Client: Which surface of the target does this nanobody cover? The target is an M15 family peptidase from a Desulfobacterales bacterium.

Target sequence: MPNLTERDMLRLATCDVRWQMLLPKIAEKMWLMVIGGHRNEEKQNEAFRNGLTQVRWPNSKHNLEPSLAVDLAPLPLDWKNTRHFFELAAHVWAESLKNDVSVIWGGSFSFGDYGHFELR

Starting nanobody: DVQLVESGGGLVQAGGSLRLSCAASGFTFGDSTMYWGRQAPGKGREWVSGIKAGSINTAYASSVKGRFTISRDNAKNTLYLQMNNLKPEDTALYYCARLDDEDPFKPEYYWGQGTQVTVSS

Predicted structure:
Amino acid sequence: MPNLTERDMLRLATCDVRWQMLLPKIAEKMWLMVIGGHRNEEKQNEAFRNGLTQVRWPNSKHNLEPSLAVDLAPLPLDWKNTRHFFELAAHVWAESLKNDVSVIWGGSFSFGDYGHFELR
Amino acid sequence: DVQLVESGGGLVQAGGSLRLSCAASGFTFGDSTMYWGRQAPGKGREWVSGIKAGSINTAYASSVKGRFTISRDNAKNTLYLQMNNLKPEDTALYYCARLDDEDPFKPEYYWGQGTQVTVSS
Repeated sequence: MPNLTERDMLRLATCDVRWQMLLPKIAEKMWLMVIGGHRNEEKQNEAFRNGLTQVRWPNSKHNLEPSLAVDLAPLPLDWKNTRHFFELAAHVWAESLKNDVSVIWGGSFSFGDYGHFELR
Repeated sequence: DVQLVESGGGLVQAGGSLRLSCAASGFTFGDSTMYWGRQAPGKGREWVSGIKAGSINTAYASSVKGRFTISRDNAKNTLYLQMNNLKPEDTALYYCARLDDEDPFKPEYYWGQGTQVTVSS
């Protein structure tokens, strides 16, 4: 897809078909990268050790096959630019509403996981 | 070792043009999203333009859109910035940057040393 890199596409392919349908449309609206989709036990434990999740395997939506969760970031990447992450979330929500898909944004979590999105 | 070496900066009168180059080594250039950034005296670094892996997909800061063109030559491992209709406010140290996103837990930027662009009125 023209607005997703090969690495983005490989990561997206590990996600639920609803993400595979939504993400290319969202990428037409703003630059983004797909950070990750499915995480196996080893990757989930690594994410926990690195402080990137509060959840141990197998309790994350990332642990499902296909993954119900996807991690995204707006580009250019700047983890401190929360306004850019809110812009991304707005595009995700707009596209999800158009397509009747229920999405939860991690920016509402107490941990503040601004790049995390999950179905239901 | 990742290396990014910018060149092509200089002094130019307002309205003029310059073409910046960034010679890249130490990574697979064609698989990398590349950026130009700049830092004016007394200001923070800002993004100028980006080009995704595959070279079709480009983006620009609103202040340079229509005047600057980013491009890449994957065969020469070189990133370019064509700067036209330069203004004094474009005066800055211009940096090439690579986003390394191979590790999903540690996406990070590598920056070059920069090349100075000075636009006189």

Consultant: It covers a patch of loops and strands rich in hydrophobic residues, flanked by charged helices. All structures and outcomes here are computed, not measured. Numbering is sequential along each chain, not an antibody scheme. Mutations are always in the binder, and each mutant is compared with its parent, the best design so far.

Client: True or false: G30N/T33H binds less tightly than the starting design.

Consultant: True, it is predicted to bind less tightly. In CDR1, position 30 makes no lasting contact either way. T33 grazes target T5 and W31, while histidine reaches only T5. Binder N57 stops packing against target W31, and binder F105 loses target R39 and K43.

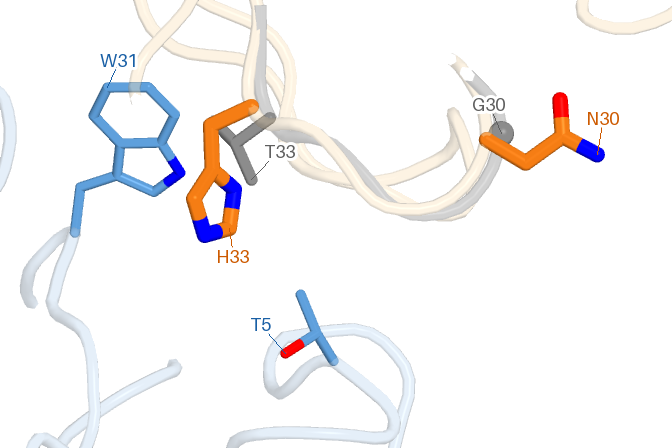
G30N/T33H near target T5 and W31, with old side chains gray, new ones orange and target residues blue. The close-ups each come from a single predicted structure, whose polar contacts are dashed; the discussion ignores those that don't recur across predictions.

Client: Does T33H alone make a better or a worse binder?

Consultant: A worse one, by prediction, so the histidine is enough to do harm. Binder L99 gains target L77, but binder N57 again loses its packing on target W31. The larger ring may disturb the fit around that tryptophan.

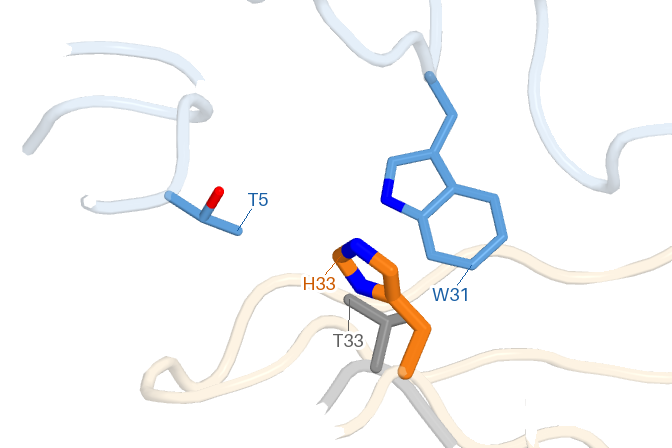
T33H beside target T5 and W31.

Client: Does G50E/I51Y show enhanced affinity?

Consultant: No, predicted affinity is greatly diminished. Both original CDR2 residues lightly touch target W31. The mutant has no reliable pose, so its contacts are unknown. Larger side chains may not fit here, but neither mutation can be singled out.

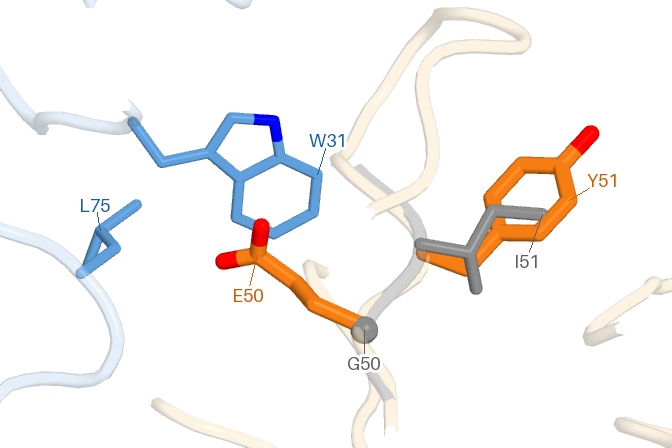
G50E/I51Y laid onto the parent's pose, with target W31 and L75.

Client: Should I expect Y109R to leave binding intact, or change it?

Consultant: Expect a change, much for the worse. In CDR3, Y109 packs against target L77 and hydrogen-bonds to its backbone. Arginine keeps the bond but loses the packing, and binder N57 and F105 also lose contacts. A flat ring probably covers the leucine better than a flexible, charged chain.

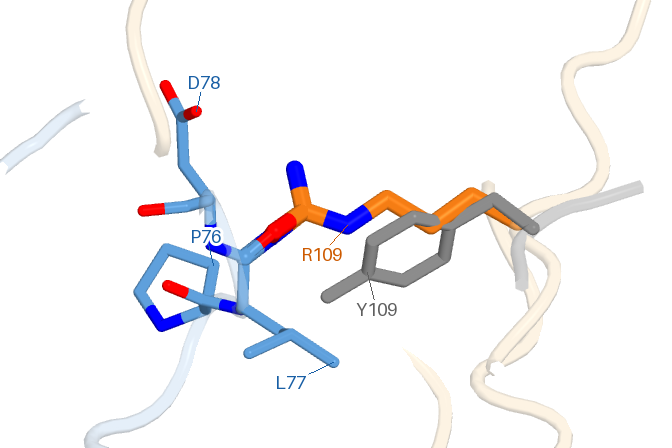
Y109R with target P76, L77 and D78.

Client: Should I expect G50F/E102Y to boost binding?

Consultant: No, expect a steep decline. In the parent, G50 lies by target W31, and the backbone of CDR3's E102 bonds to target R11. The mutant cannot be placed with confidence. Both mutants that enlarge G50 fare badly, suggesting limited room, though each carries another mutation.

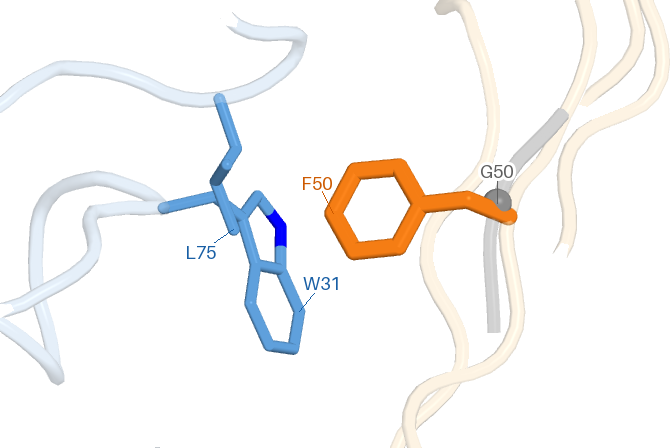
G50F with target W31 and L75.

Client: Would you expect D31Y/D103K to destabilise the complex?

Consultant: Yes, the modelled complex is destabilised. CDR1's position 31 loses a faint contact with target R7, while CDR3's position 103 still skims target R11. Binder E102 loses its bond to R11, and binder P104 leaves target I35. Removing two acids near these arginines plausibly weakens electrostatic attraction.

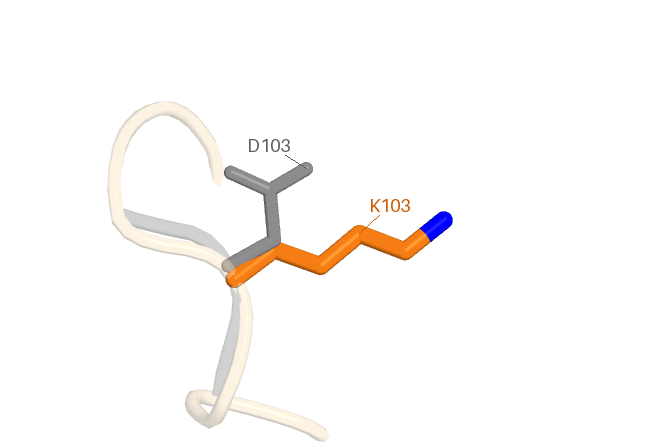
D103K, with no target residue close enough to draw.

Client: True or false: Y35I/N57V binds less tightly than the parent.

Consultant: True, far less tightly in the prediction. CDR1's Y35 rests against target W31 and P76, while CDR2's N57 hydrogen-bonds to target N3, W31 and the P2 backbone. Valine's side chain cannot make such bonds, but without a dependable mutant pose, that explanation is tentative.

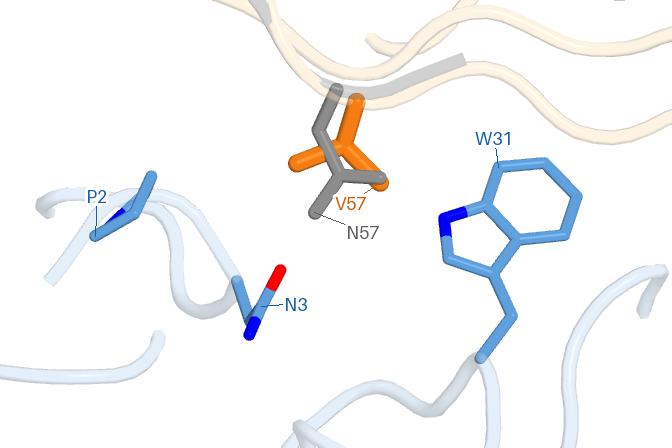
N57V with target P2, N3 and W31.

Client: Is I56D/N57S a better or a worse binder?

Consultant: A better one, as predicted, and it becomes the parent. Position 56 has no persistent contact before or after. S57 keeps the hydrogen bonds to target N3 and W31, giving up the P2 bond and asparagine's packing, while binder A53 gains target T5. A smaller polar residue may let CDR2 settle better, though either mutation could be responsible.

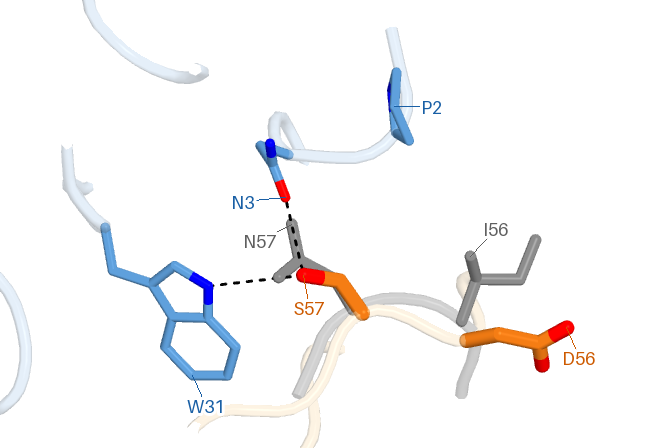
I56D/N57S with target P2, N3 and W31.

Client: Does T33F/I51V enhance affinity over this new parent?

Consultant: No, computed affinity falls sharply. F33 packs against target T5 and L75, and position 51 still just brushes target W31. However, binder A53 loses target T5, and binder P107 loses target W79. As with histidine, a ring at 33 may displace contacts elsewhere.

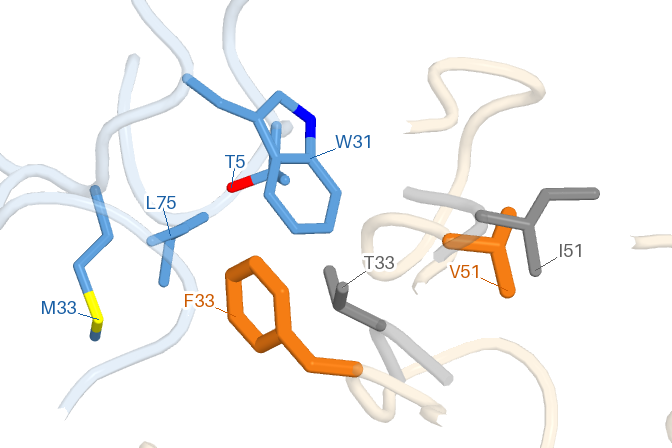
T33F/I51V with target T5, W31, M33 and L75.

Client: Does L99K/F105R leave binding intact, or change it?

Consultant: It changes predicted binding, much for the worse. In CDR3, F105 lies against target R39, K43, E46, A47 and L52. Arginine retains only L52 and forms a salt bridge with target D71. Position 99 trades light contact with target M33 and L75 for L77, and binder D101 loses its salt bridge to target R7. The new charge pair apparently cannot repay those losses.

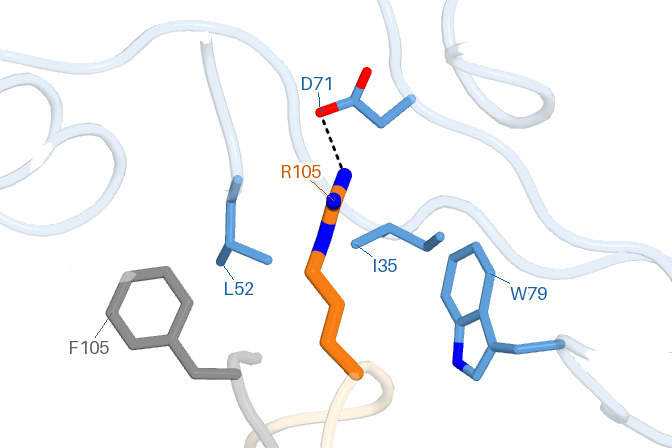
F105R with target I35, L52, D71 and W79, the parent laid onto the new pose.

Client: Should Y35E boost binding?

Consultant: Yes, a boost is predicted, and Y35E joins I56D/N57S in the parent. Glutamate only grazes target W31 and P76, where tyrosine packs, but binder T33 now packs against target W31, and binder K52 against target T5. Removing the ring may let these neighbours close in; the contacts show no role for the charge itself.

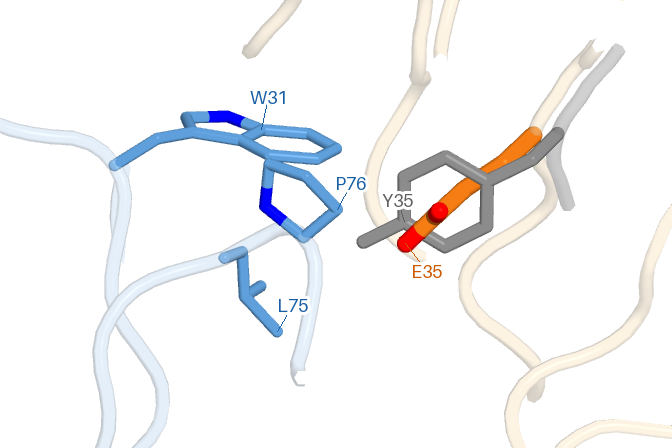
Y35E with target W31, L75 and P76.

Client: Would A59M/E102S destabilise the complex?

Consultant: No, predicted stability stays about the same, so the parent is retained. CDR2's position 59 packs against target W31 either way. S102 loses packing on target R7 but keeps the bond to target R11, which uses the binder's backbone. New packing by binder L99 and P107 may offset the loss.

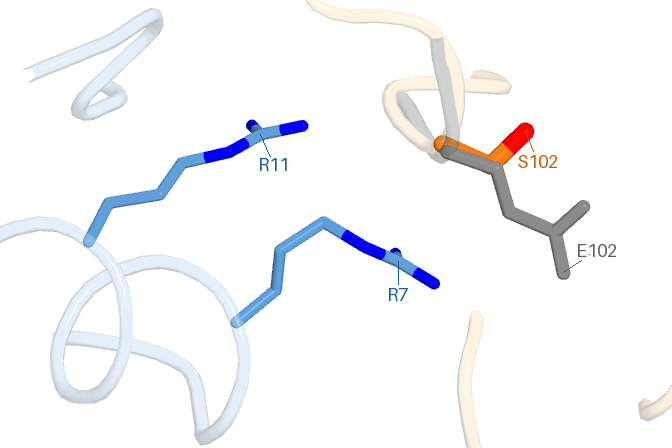
E102S with target R7 and R11.

Client: Does E102D/F105Y show enhanced affinity?

Consultant: No, modelled affinity is diminished. D102 gains a salt bridge to target R7 but loses the backbone bond to R11. Y105 hydrogen-bonds to target R39 and D71 and packs against target I35 and L52, leaving K43, E46 and A47. Its hydroxyl may draw the ring off that target helix.

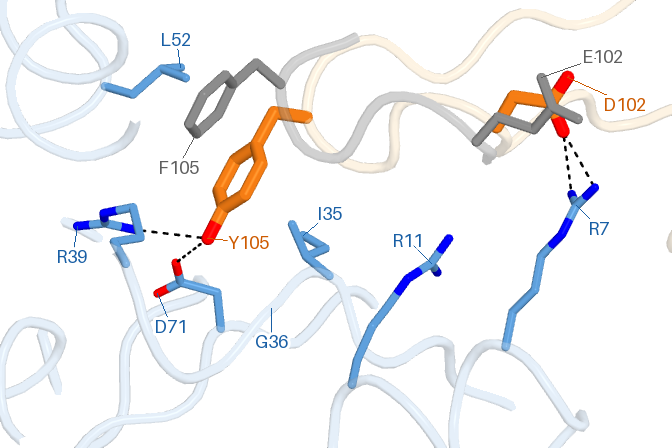
E102D/F105Y with target R7, R11, I35, R39, L52 and D71.

Client: Should F105R alone leave binding intact, or change it?

Consultant: Expect a change for the worse. Arginine packs against target E46 and L52 and forms a salt bridge with E46, but loses R39, K43 and A47. Despite its charges, this site seems to prefer a nonpolar ring, probably because long charged side chains also offer hydrocarbon surface.

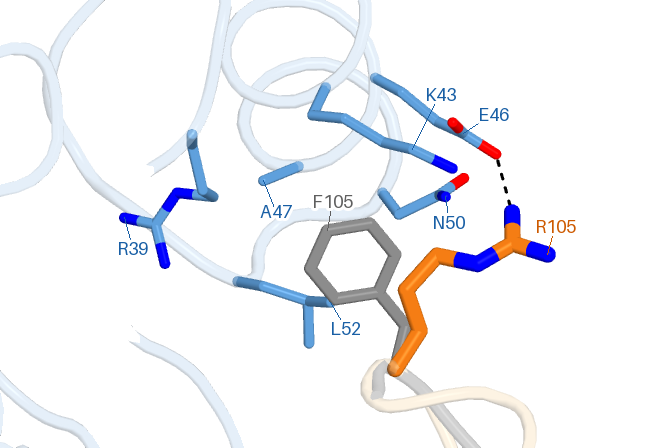
F105R with target R39, K43, E46, A47, N50 and L52.

Client: Should I expect a boost from G30I/F105Y?

Consultant: No, expect a decline. Position 30 still has no stable contact, and Y105 again exchanges helix packing for hydrogen bonds to target R39 and D71. The repeated pattern implicates tyrosine, although neither mutant isolates it.

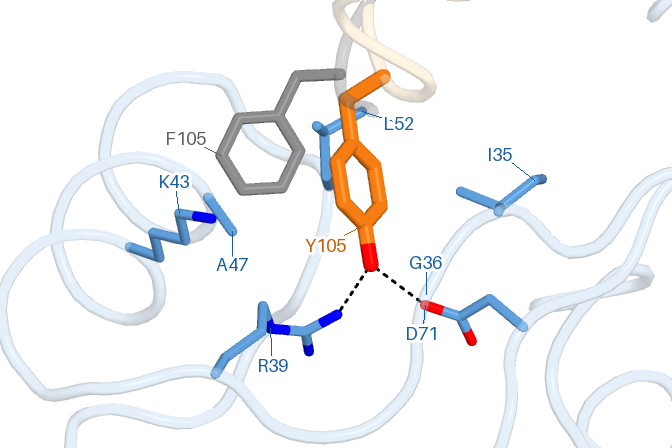
F105Y with target I35, R39, K43, A47, L52 and D71.

Client: Would you expect I51V/S57L to destabilise the complex?

Consultant: Yes, severe destabilisation is predicted. Position 51 remains marginal to target W31. L57 keeps the packing that serine has on target N3 in this parent, but loses the hydrogen bonds to N3 and W31. Binder E102 also leaves target R7. The lost bonds are a plausible cause, but both mutants containing I51V do very badly, so it may contribute.

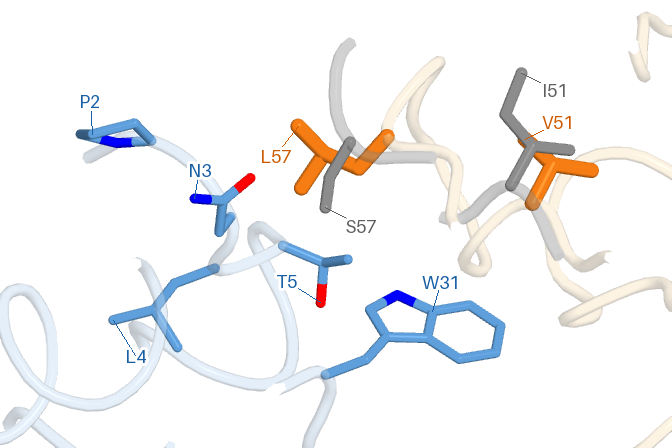
I51V/S57L with target P2, N3, L4, T5 and W31.

Client: Which design comes out best overall?

Consultant: Y35E/I56D/N57S, which has a confidently modelled interface and is predicted to bind far better than the start.

Its sequence: DVQLVESGGGLVQAGGSLRLSCAASGFTFGDSTMEWGRQAPGKGREWVSGIKAGSDSTAYASSVKGRFTISRDNAKNTLYLQMNNLKPEDTALYYCARLDDEDPFKPEYYWGQGTQVTVSS

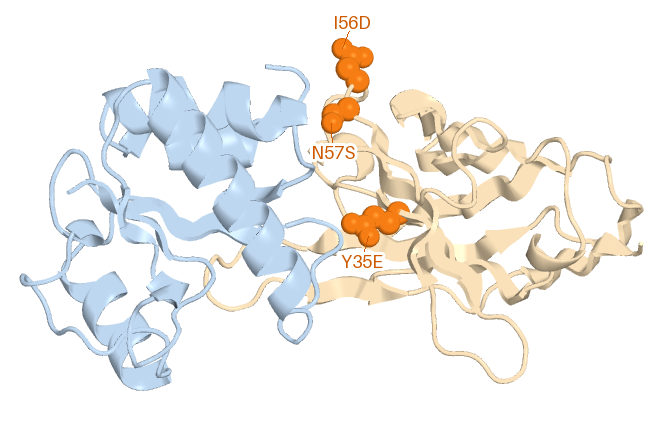
The final complex, with the target pale blue, the binder pale orange and the Y35E/I56D/N57S side chains as orange spheres.

Client: What does this target want from a binder?

Consultant: The predictions favor two aromatic anchors in CDR3: phenylalanine at 105 against target R39, K43, E46, A47 and L52, and tyrosine at 109 on target L77. Binder P104 and P107 add nonpolar packing, while acidic D101 and the backbone at 102 engage target R7 and R11.

Around target W31, they favor binder T33, W47 and A59 for packing, a small hydrogen-bonding residue at 57, and glutamate over tyrosine at 35. Binder K52 bonds to the backbone of target N3 and L32 and pairs with target D8.

They argue against rings at 33 and against trading aromatic packing for charge or extra hydrogen bonds. Less certainly, since the evidence comes from paired mutations, they discourage enlarging G50, changing I51, placing hydrophobic residues at 57, and removing the acids at 31 and 103.